User: The target is a HepT-like domain-containing protein from Archaea, and the chain shown may be one domain of it. The binder is a 94-residue miniprotein.
Target sequence: MDELHKRILAEKENVEIALGNLIDAMARNEKTVIELAAIATFLHNIYNGIENILKQILKAKGIDIPESAAWHKELLNISESQGIISQF
Starting binder sequence: ESPKEILKKLIRKAKKSKNKIEAKAYVEYFILEFLVAFPDEISDEQAEEIIKLLKTGSAEQKLKLGKKILEIMKEIIKDEEIKEAIKELIEVLN

A model of the two together, with the target as the first chain:
């Protein structure tokens, strides 16, 4: 019954850590390329948590969506080829 | 602290954000908290649509992903106070 809820709360904890790290990174007045990459990573981690929660909701309804790894590759490729990192 | 109070706090933080990247982070966390609070309210079609955007959307679509998810959540939520707050968040991201 509450197994879905327990999995959602575990993902929430991981995202809270990423959000705290993001806020700390954004408090700096001047940002290097490394800091911008860290911000992109934290935003990605939050979206990964959202995707995982949605997949758990669908799995509880009998729907399986197995392609989370492709998300990571696509985000990195777009950031490099189209300069999306500058928009973070 | 009730789910509504948590969601309202995140809305306030997003509106007070110093830049759009910070605002987007609070919007993403709002989406997470919404899903934690109301997991049964999202339809199969809506969840699949969001996952599709996460996996296959164009660069332009991914940049606007938070706004698109907020539009879906606005249709899900029945509480008029939170629905109105979501409309404000969508405007902040414009």
């Amino acid at each position: 019954m509450d197994e879905l809820h327990k999995r959602i709360l575990a993902e929430k904890e991981n995202v809270e850590i990423a959000l705290g790290n993001l806020i700390d990174a954004m408090a700096r007045n001047e940002k290097t390329v490394i800091e911008l990459a860290a911000i992109a990573t934290f935003l990605h981690n939050i979206y990964n948590g959202i995707e995982n929660i949605l997949k758990q909701i669908l799995k509880a309804k009998g729907i399986d969506i197995p392609e989370s790894a492709a998300w990571h590759k696509e985000l990195l490729n777009i950031s490099e080829s189209q300069g999306i990192i500058s928009q973070f | 602290e009730s789910p509504k109070e948590i969601l309202k706090k995140l809305i306030r933080k997003a509106k007070k954000s110093k830049n759009k990247i910070e605002a987007k982070a609070y919007v993403e966390y709002f989406i997470l908290e919404f899903l934690v609070a109301f997991p049964d309210e999202i339809s199969d079609e809506q969840a699949e649509e969001i996952i599709k955007l996460l996996k296959t959307g164009s660069a332009e679509q991914k940049l606007k992903l938070g706004k698109k998810i907020l539009e879906i959540m606005k249709e899900i939520i029945k509480d008029e106070e939170i629905k109105e707050a979501i409309k404000e968040l969508i405007e902040v991201l414009n």
What does the target's site look like?

Model: It is mostly helical and largely greasy. Target residues I8, V15, L19, L22, I23, M26, L43, I46, I50, I53, L54, I57 and L58 offer hydrophobic surface, with Y47 among them. Charge surrounds it: K12, K55 and K61 are basic, E16, E51 and E80 acidic. The binder covers this mainly with helices 2 and 3, helped by helix 4. Everything said here about structure and binding is inferred by computation, not observed in an experiment.

User: Start with binder helix 2. What does I21T do to the starting design?

Model: It ranks worse, so the starting design stays the incumbent. I21 lies lightly against target M26, I39 and L43. The variant has no reliable modelled pose, so T21's contacts can't be read. A likely reason is that threonine is smaller and more polar than isoleucine, a poorer match for greasy neighbors.

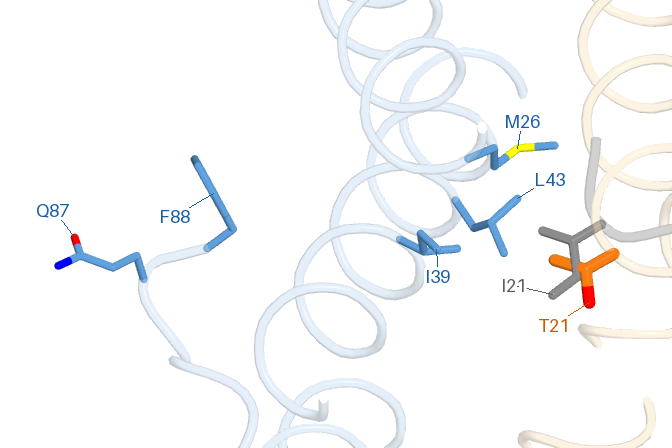
I21T on the binder, old side chain gray and new one orange, near target residues M26, I39 and L43 in blue. These views use one predicted model apiece and draw its polar contacts as dashes; the text counts only contacts that most of the models share.

User: Further along helix 2, what about L35V?

Model: This replacement is disfavored by the calculation, and L35 stays. In the incumbent, L35 sits against target I53 and L54. The model can't place the variant with confidence. Valine is just as greasy but smaller, so it probably fills less of the space beside those two residues.

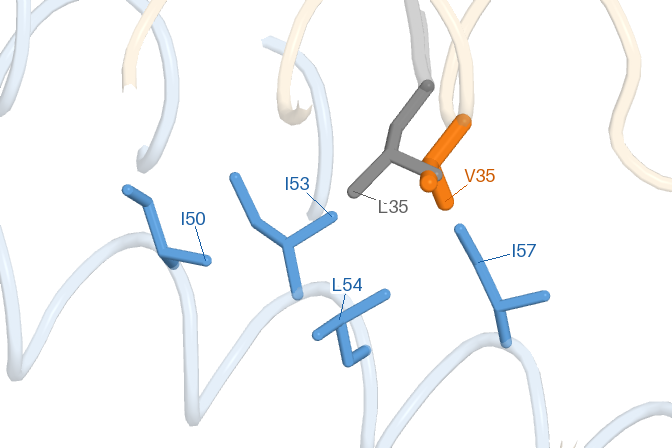
L35V on the binder, beside target residues I50, I53, L54 and I57.

User: Now two replacements together in helix 3: A47N and I51F. How does that variant fare?

Model: It is inferior by the score, and neither replacement is kept. A47 rests on target L58, while I51 covers L54 and K55. With no dependable pose, the new contacts are unknown. Asparagine brings polarity to a greasy contact and phenylalanine brings bulk; either could hurt, and the pair can't be separated.

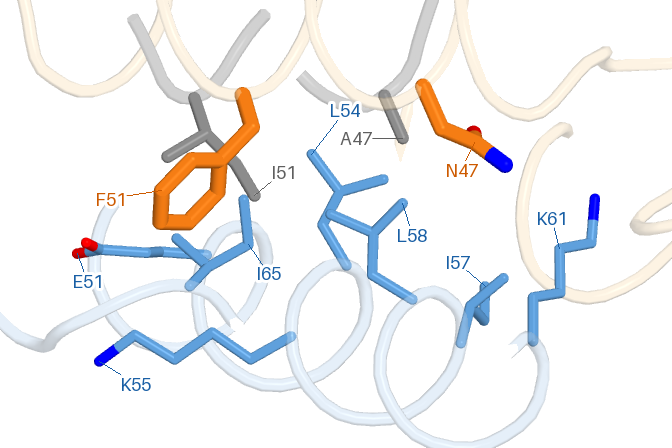
A47N and I51F on the binder, near target residues L54, K55, L58 and K61.

User: What happens with E33M in helix 2 plus D44L in helix 3?

Model: Computed binding goes down, so both acids remain. E33 forms a salt bridge with target K12, although target E16, of like charge, is close by. D44 pairs with target K61 and also touches I63. Methionine and leucine carry no charge, so neither can form these salt bridges. That plausibly explains the loss, but not how much each replacement contributes.

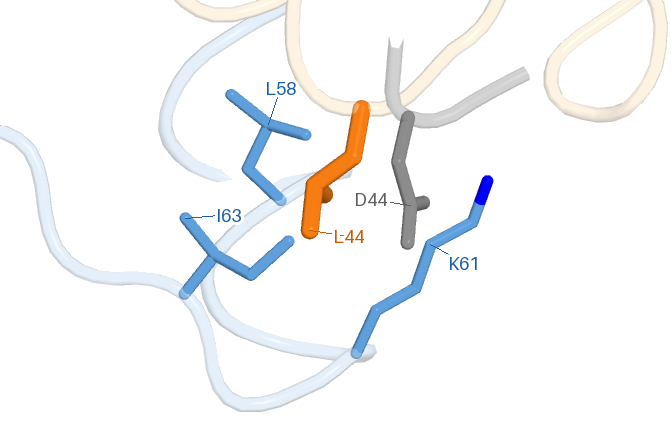
D44L, with the variant laid onto the earlier design's pose, near target residues L58, K61 and I63.

User: And L54F with K55E, side by side in helix 3?

Model: The pair ranks worse and is dropped. L54 packs against target Y47 and E51; K55 only grazes E51 and I65. The variant's own pose is too uncertain to read. Glutamate at 55 would put a negative charge near the target's negative E51, which probably doesn't help, but the larger phenylalanine may matter too.

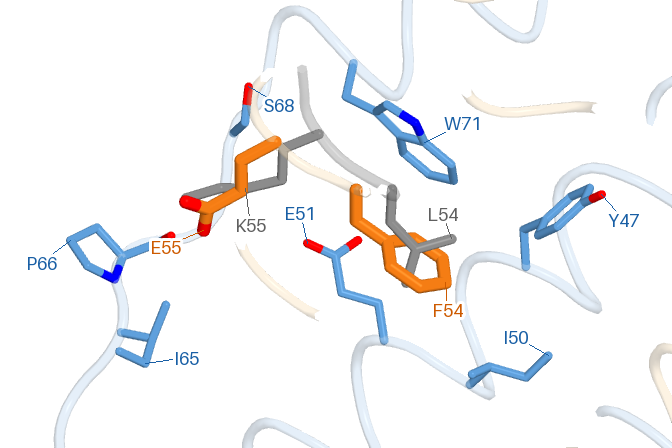
L54F and K55E on the binder, near target residues Y47, E51, I65 and S68.

User: Next is G57K, in the loop between helices 3 and 4.

Model: It is favored by the calculation, so K57 is carried forward in a new incumbent. Neither G57 nor K57 has a steady contact with the target. Elsewhere, E28 gains target I50 but loses its hydrogen bond to Y47, I51 gains L58, and E22 lets go of M26. These mixed changes don't explain the gain.

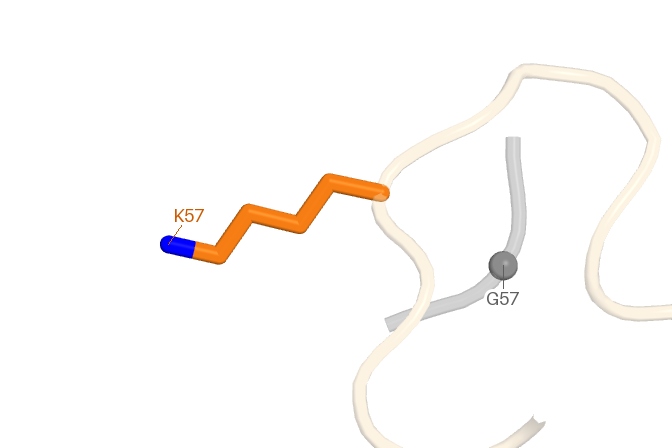
G57K, with the old binder laid onto the new pose; no target residue is close enough to be drawn.

User: With K57 in place, what do A25M and E33D do together in helix 2?

Model: The variant ranks far worse, and the incumbent stands. A25 is a small residue against target L22, and E33 still bridges to K12. No trustworthy pose shows what replaces those contacts. Methionine is much larger than alanine, and aspartate keeps the charge on a shorter side chain. Either change might disturb the fit; the result doesn't say which.

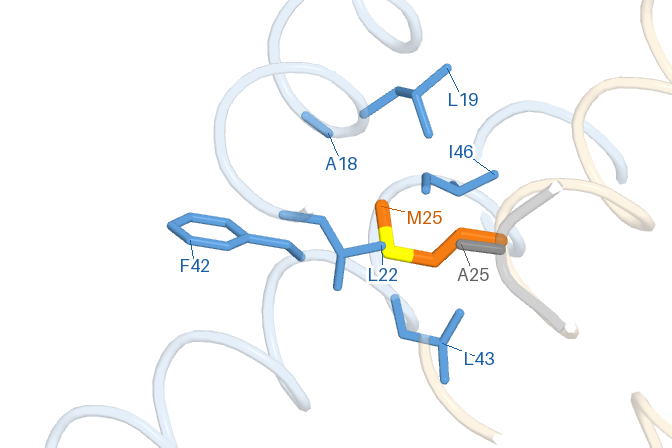
A25M, with the variant laid onto the earlier design's pose, near target residues L19, L22, L43 and I46.

User: How does I21T look now, on the incumbent with K57?

Model: It is inferior by a wide margin, a larger drop than on the starting design. I21 now packs firmly against target M26, and again the variant can't be placed confidently. The same inference holds: a smaller, more polar side chain suits this greasy spot poorly.

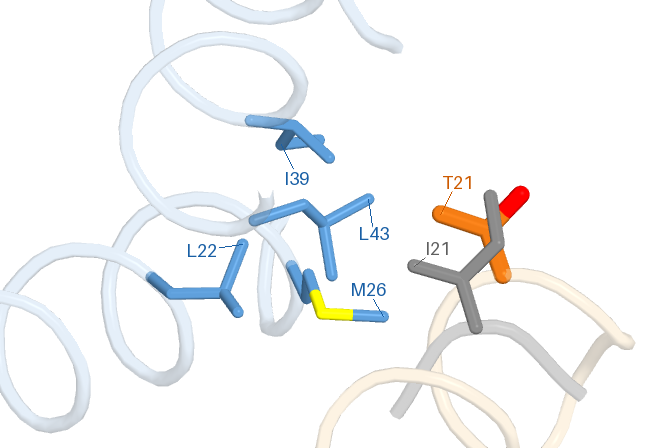
I21T on the binder carrying K57, near target residues L22, M26, I39 and L43.

User: What about I42P, in the loop between helices 2 and 3?

Model: Computed binding goes down sharply, and I42 stays. Its side chain touches target I57, and its backbone hydrogen bonds to target K61. The model offers no confident pose for P42. Proline restricts the backbone, so it may well upset that hydrogen bond.

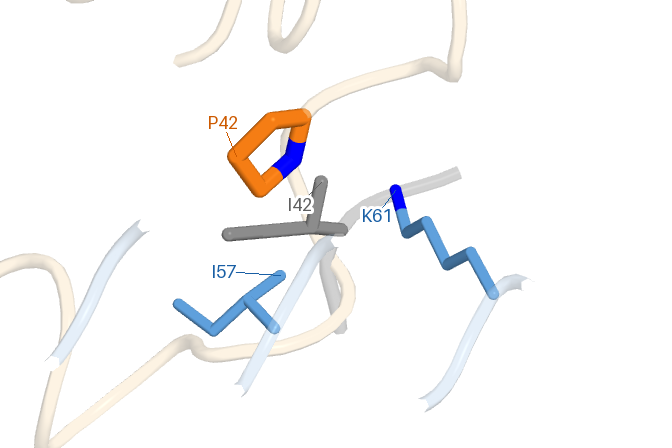
I42P on the binder, near target residues I57 and K61.

User: Then A47P in helix 3 with I69V in helix 4?

Model: The calculation strongly disfavors this pair, so neither is kept. In the incumbent, A47 lies against target K61 and I69 against L54. The variant's contacts can't be read. Proline commonly disrupts helices, which makes A47P the likelier culprit, but I69V also trims a greasy contact and was not tried alone.

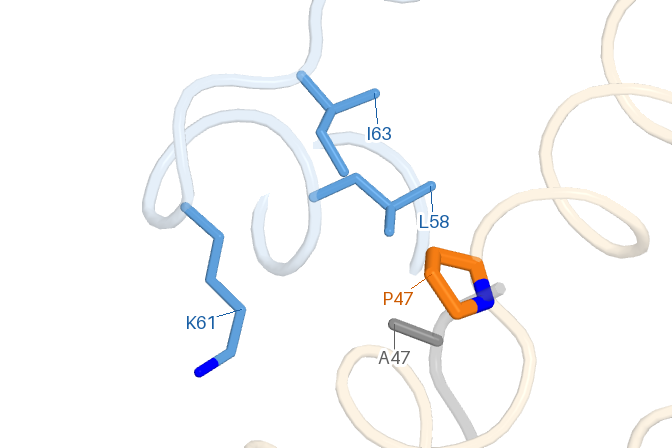
A47P on the binder, near target residues L58, K61 and I63.

User: Staying in helix 4, what does Q61R do?

Model: It ranks better, and R61 joins K57 in the incumbent. Q61 only skims target Y47 and E51. R61 forms a salt bridge with E51 in the model. Exchanging a neutral side chain for a positive one beside an acid is a sensible reason for the predicted gain.

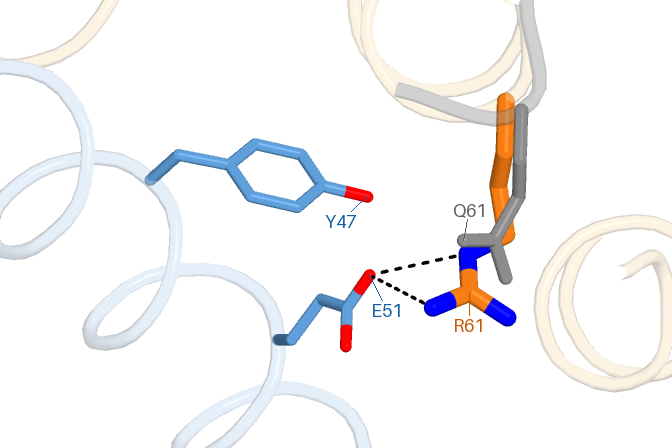
Q61R on the binder, near target residues Y47 and E51.

User: What follows from E28L in helix 2 with L63K in helix 4?

Model: The pair is superior by the score, and both L28 and K63 are carried forward. E28 touches only target I50, whereas L28 reaches I46, Y47 and I50. Position 63 has no steady target contact before or after. A greasy side chain suits that patch, so L28 probably helps, but the whole pose also shifts and L63K's share is unknown. Among the other changes, K24 gains a hydrogen bond to Y47, while L32 loses I53.

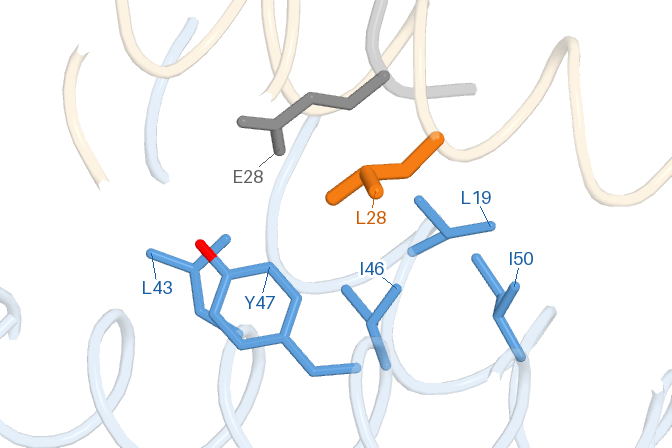
E28L, with the old binder laid onto the new pose, near target residues L43, I46, Y47 and I50.

User: And N19D, in the loop just before helix 2?

Model: It ranks about level with the incumbent, so N19 stays. N19 brushes target M26, and D19 packs on it more fully. The pose moves as well: I42 regains I57 and A47 regains K61, but K24 loses its hydrogen bond to Y47 and L35 loses I57. Gains and losses may roughly cancel.

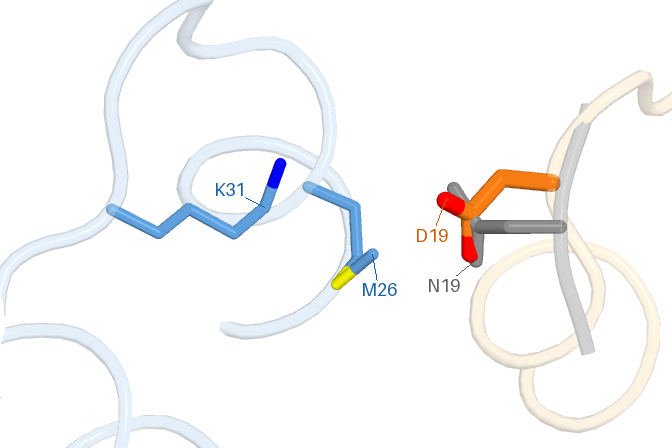
N19D on the binder, near target residues M26 and K31.

User: What if E48D in helix 3 comes with K57W in the neighboring loop?

Model: The variant is disfavored, leaving E48 and K57 in place. E48 lightly touches target L58 and I65, and D48 has no steady contact. K57 touches nothing steadily, while W57 lands on target E74. So tryptophan gains a contact without a better ranking. The pose shifts too, and the contacts don't show which replacement costs more.

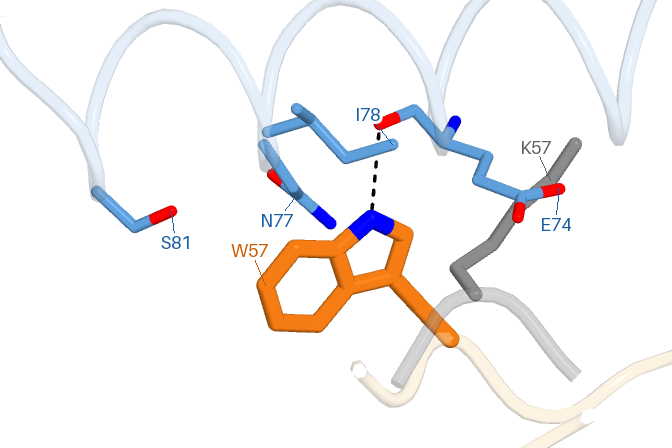
K57W, with the old binder laid onto the new pose, near target residues E74, N77, I78 and S81.

User: How does I51R in helix 3 compare?

Model: There is essentially no change in rank, so I51 remains. I51 packs on target E51 and L54. R51 keeps E51, adds a salt bridge to it and touches I65, but gives up L54. A fair inference is that the new charge pairing makes up for the lost greasy contact without surpassing it.

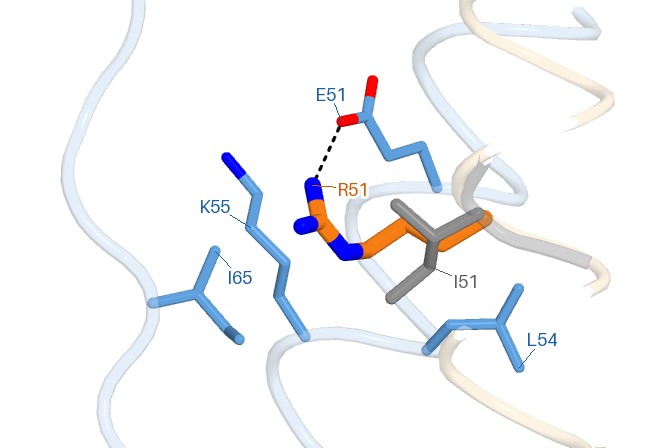
I51R, with the old binder laid onto the new pose, near target residues E51, L54, K55 and I65.

User: Now L32V in helix 2 with K55R in helix 3?

Model: Computed binding goes up, and V32 and R55 both enter the incumbent. L32 packs on target K12 and V15; V32 keeps those and adds I50 and I53. K55 already sits against target E51. R55 forms a salt bridge with E51, touches S68 and hydrogen bonds to the backbone of P66, though the target's own K55, of like charge, remains close. Both sites gain contacts, so the credit can't be divided.

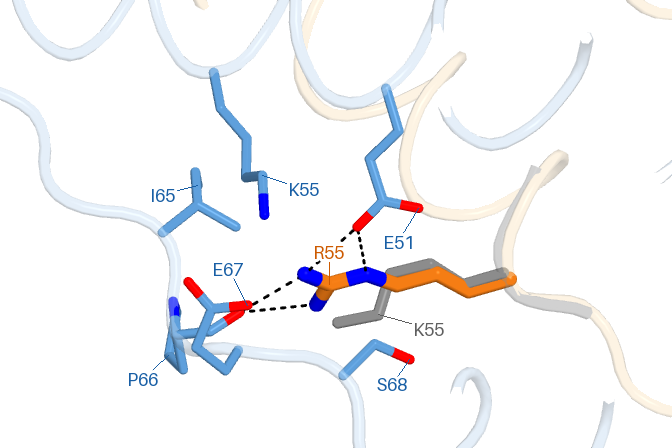
K55R, with the old binder laid onto the new pose, near target residues E51, K55, P66 and S68.

User: And V36I, in helix 2?

Model: It ranks far worse, so V36 stays. Both V36 and I36 pack on target I8 and K12, and this time the pose is readable. Elsewhere, Y29 gains a hydrogen bond to target E16 and I31 gains I50, while E33 comes close to E16, a like charge, and E22 loses I23. The contacts don't account for so large a drop.

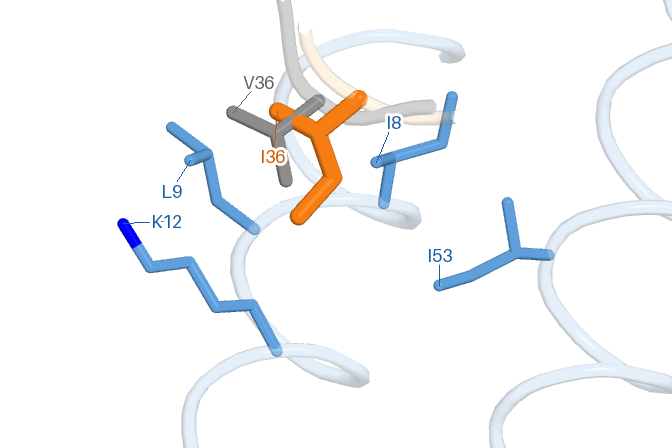
V36I on the binder, near target residues I8, L9, K12 and I53.

User: Which design stands at the end, and how does it compare with the start?

Model: The final incumbent carries E28L, L32V, K55R, G57K, Q61R and L63K, and it ranks far better than the starting design. Its modelled interface is confident, though whether it binds in reality is unknown.
Final binder sequence: ESPKEILKKLIRKAKKSKNKIEAKAYVLYFIVEFLVAFPDEISDEQAEEIIKLLRTKSAERKKKLGKKILEIMKEIIKDEEIKEAIKELIEVLN

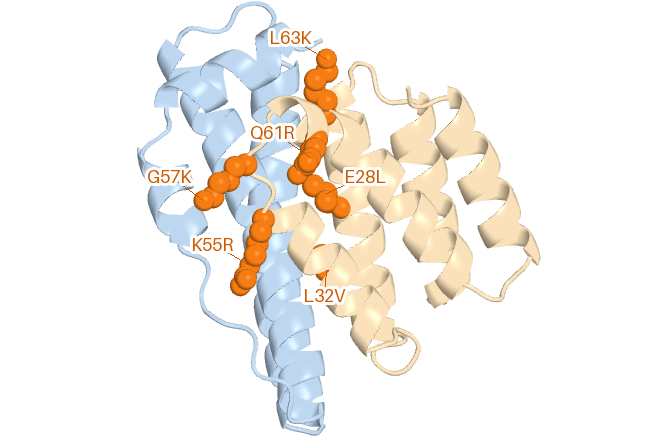
The whole final complex, target pale blue and binder pale orange, with the side chains that differ from the start as orange spheres.

User: So what does this target want from a binder?

Model: The predictions favor a greasy face on helix 2. I21, L28, V32, L35 and V36 meet the target's hydrophobic surface, and size matters there: L35V loses alone, I21T loses twice, and even V36I falls far. L28 and V32 look suitable, but each arrived with another replacement.

On helix 3, a small A47 and a greasy L54 are the safer choices; the variants changing them rank worse, though always in pairs. Position 51 tolerates isoleucine or arginine about equally. In the loop before it, I42 is best kept, and proline avoided.

Charge should answer charge. The predictions favor keeping acids at E33 and D44, facing target K12 and K61, although their replacements were only tried in combination. Near target E51, a positive side chain is favored: Q61R gains alone, K55R gains alongside L32V, and the pair containing K55E loses. In the final pose R55 holds the salt bridge to E51, while R61 no longer shows a clear contact.

Finally, K57 is favored over glycine without touching the target, so contacts alone don't explain every gain. What to avoid, by these predictions, is polarity or poorly fitting size on the greasy face, and negative charge beside E51.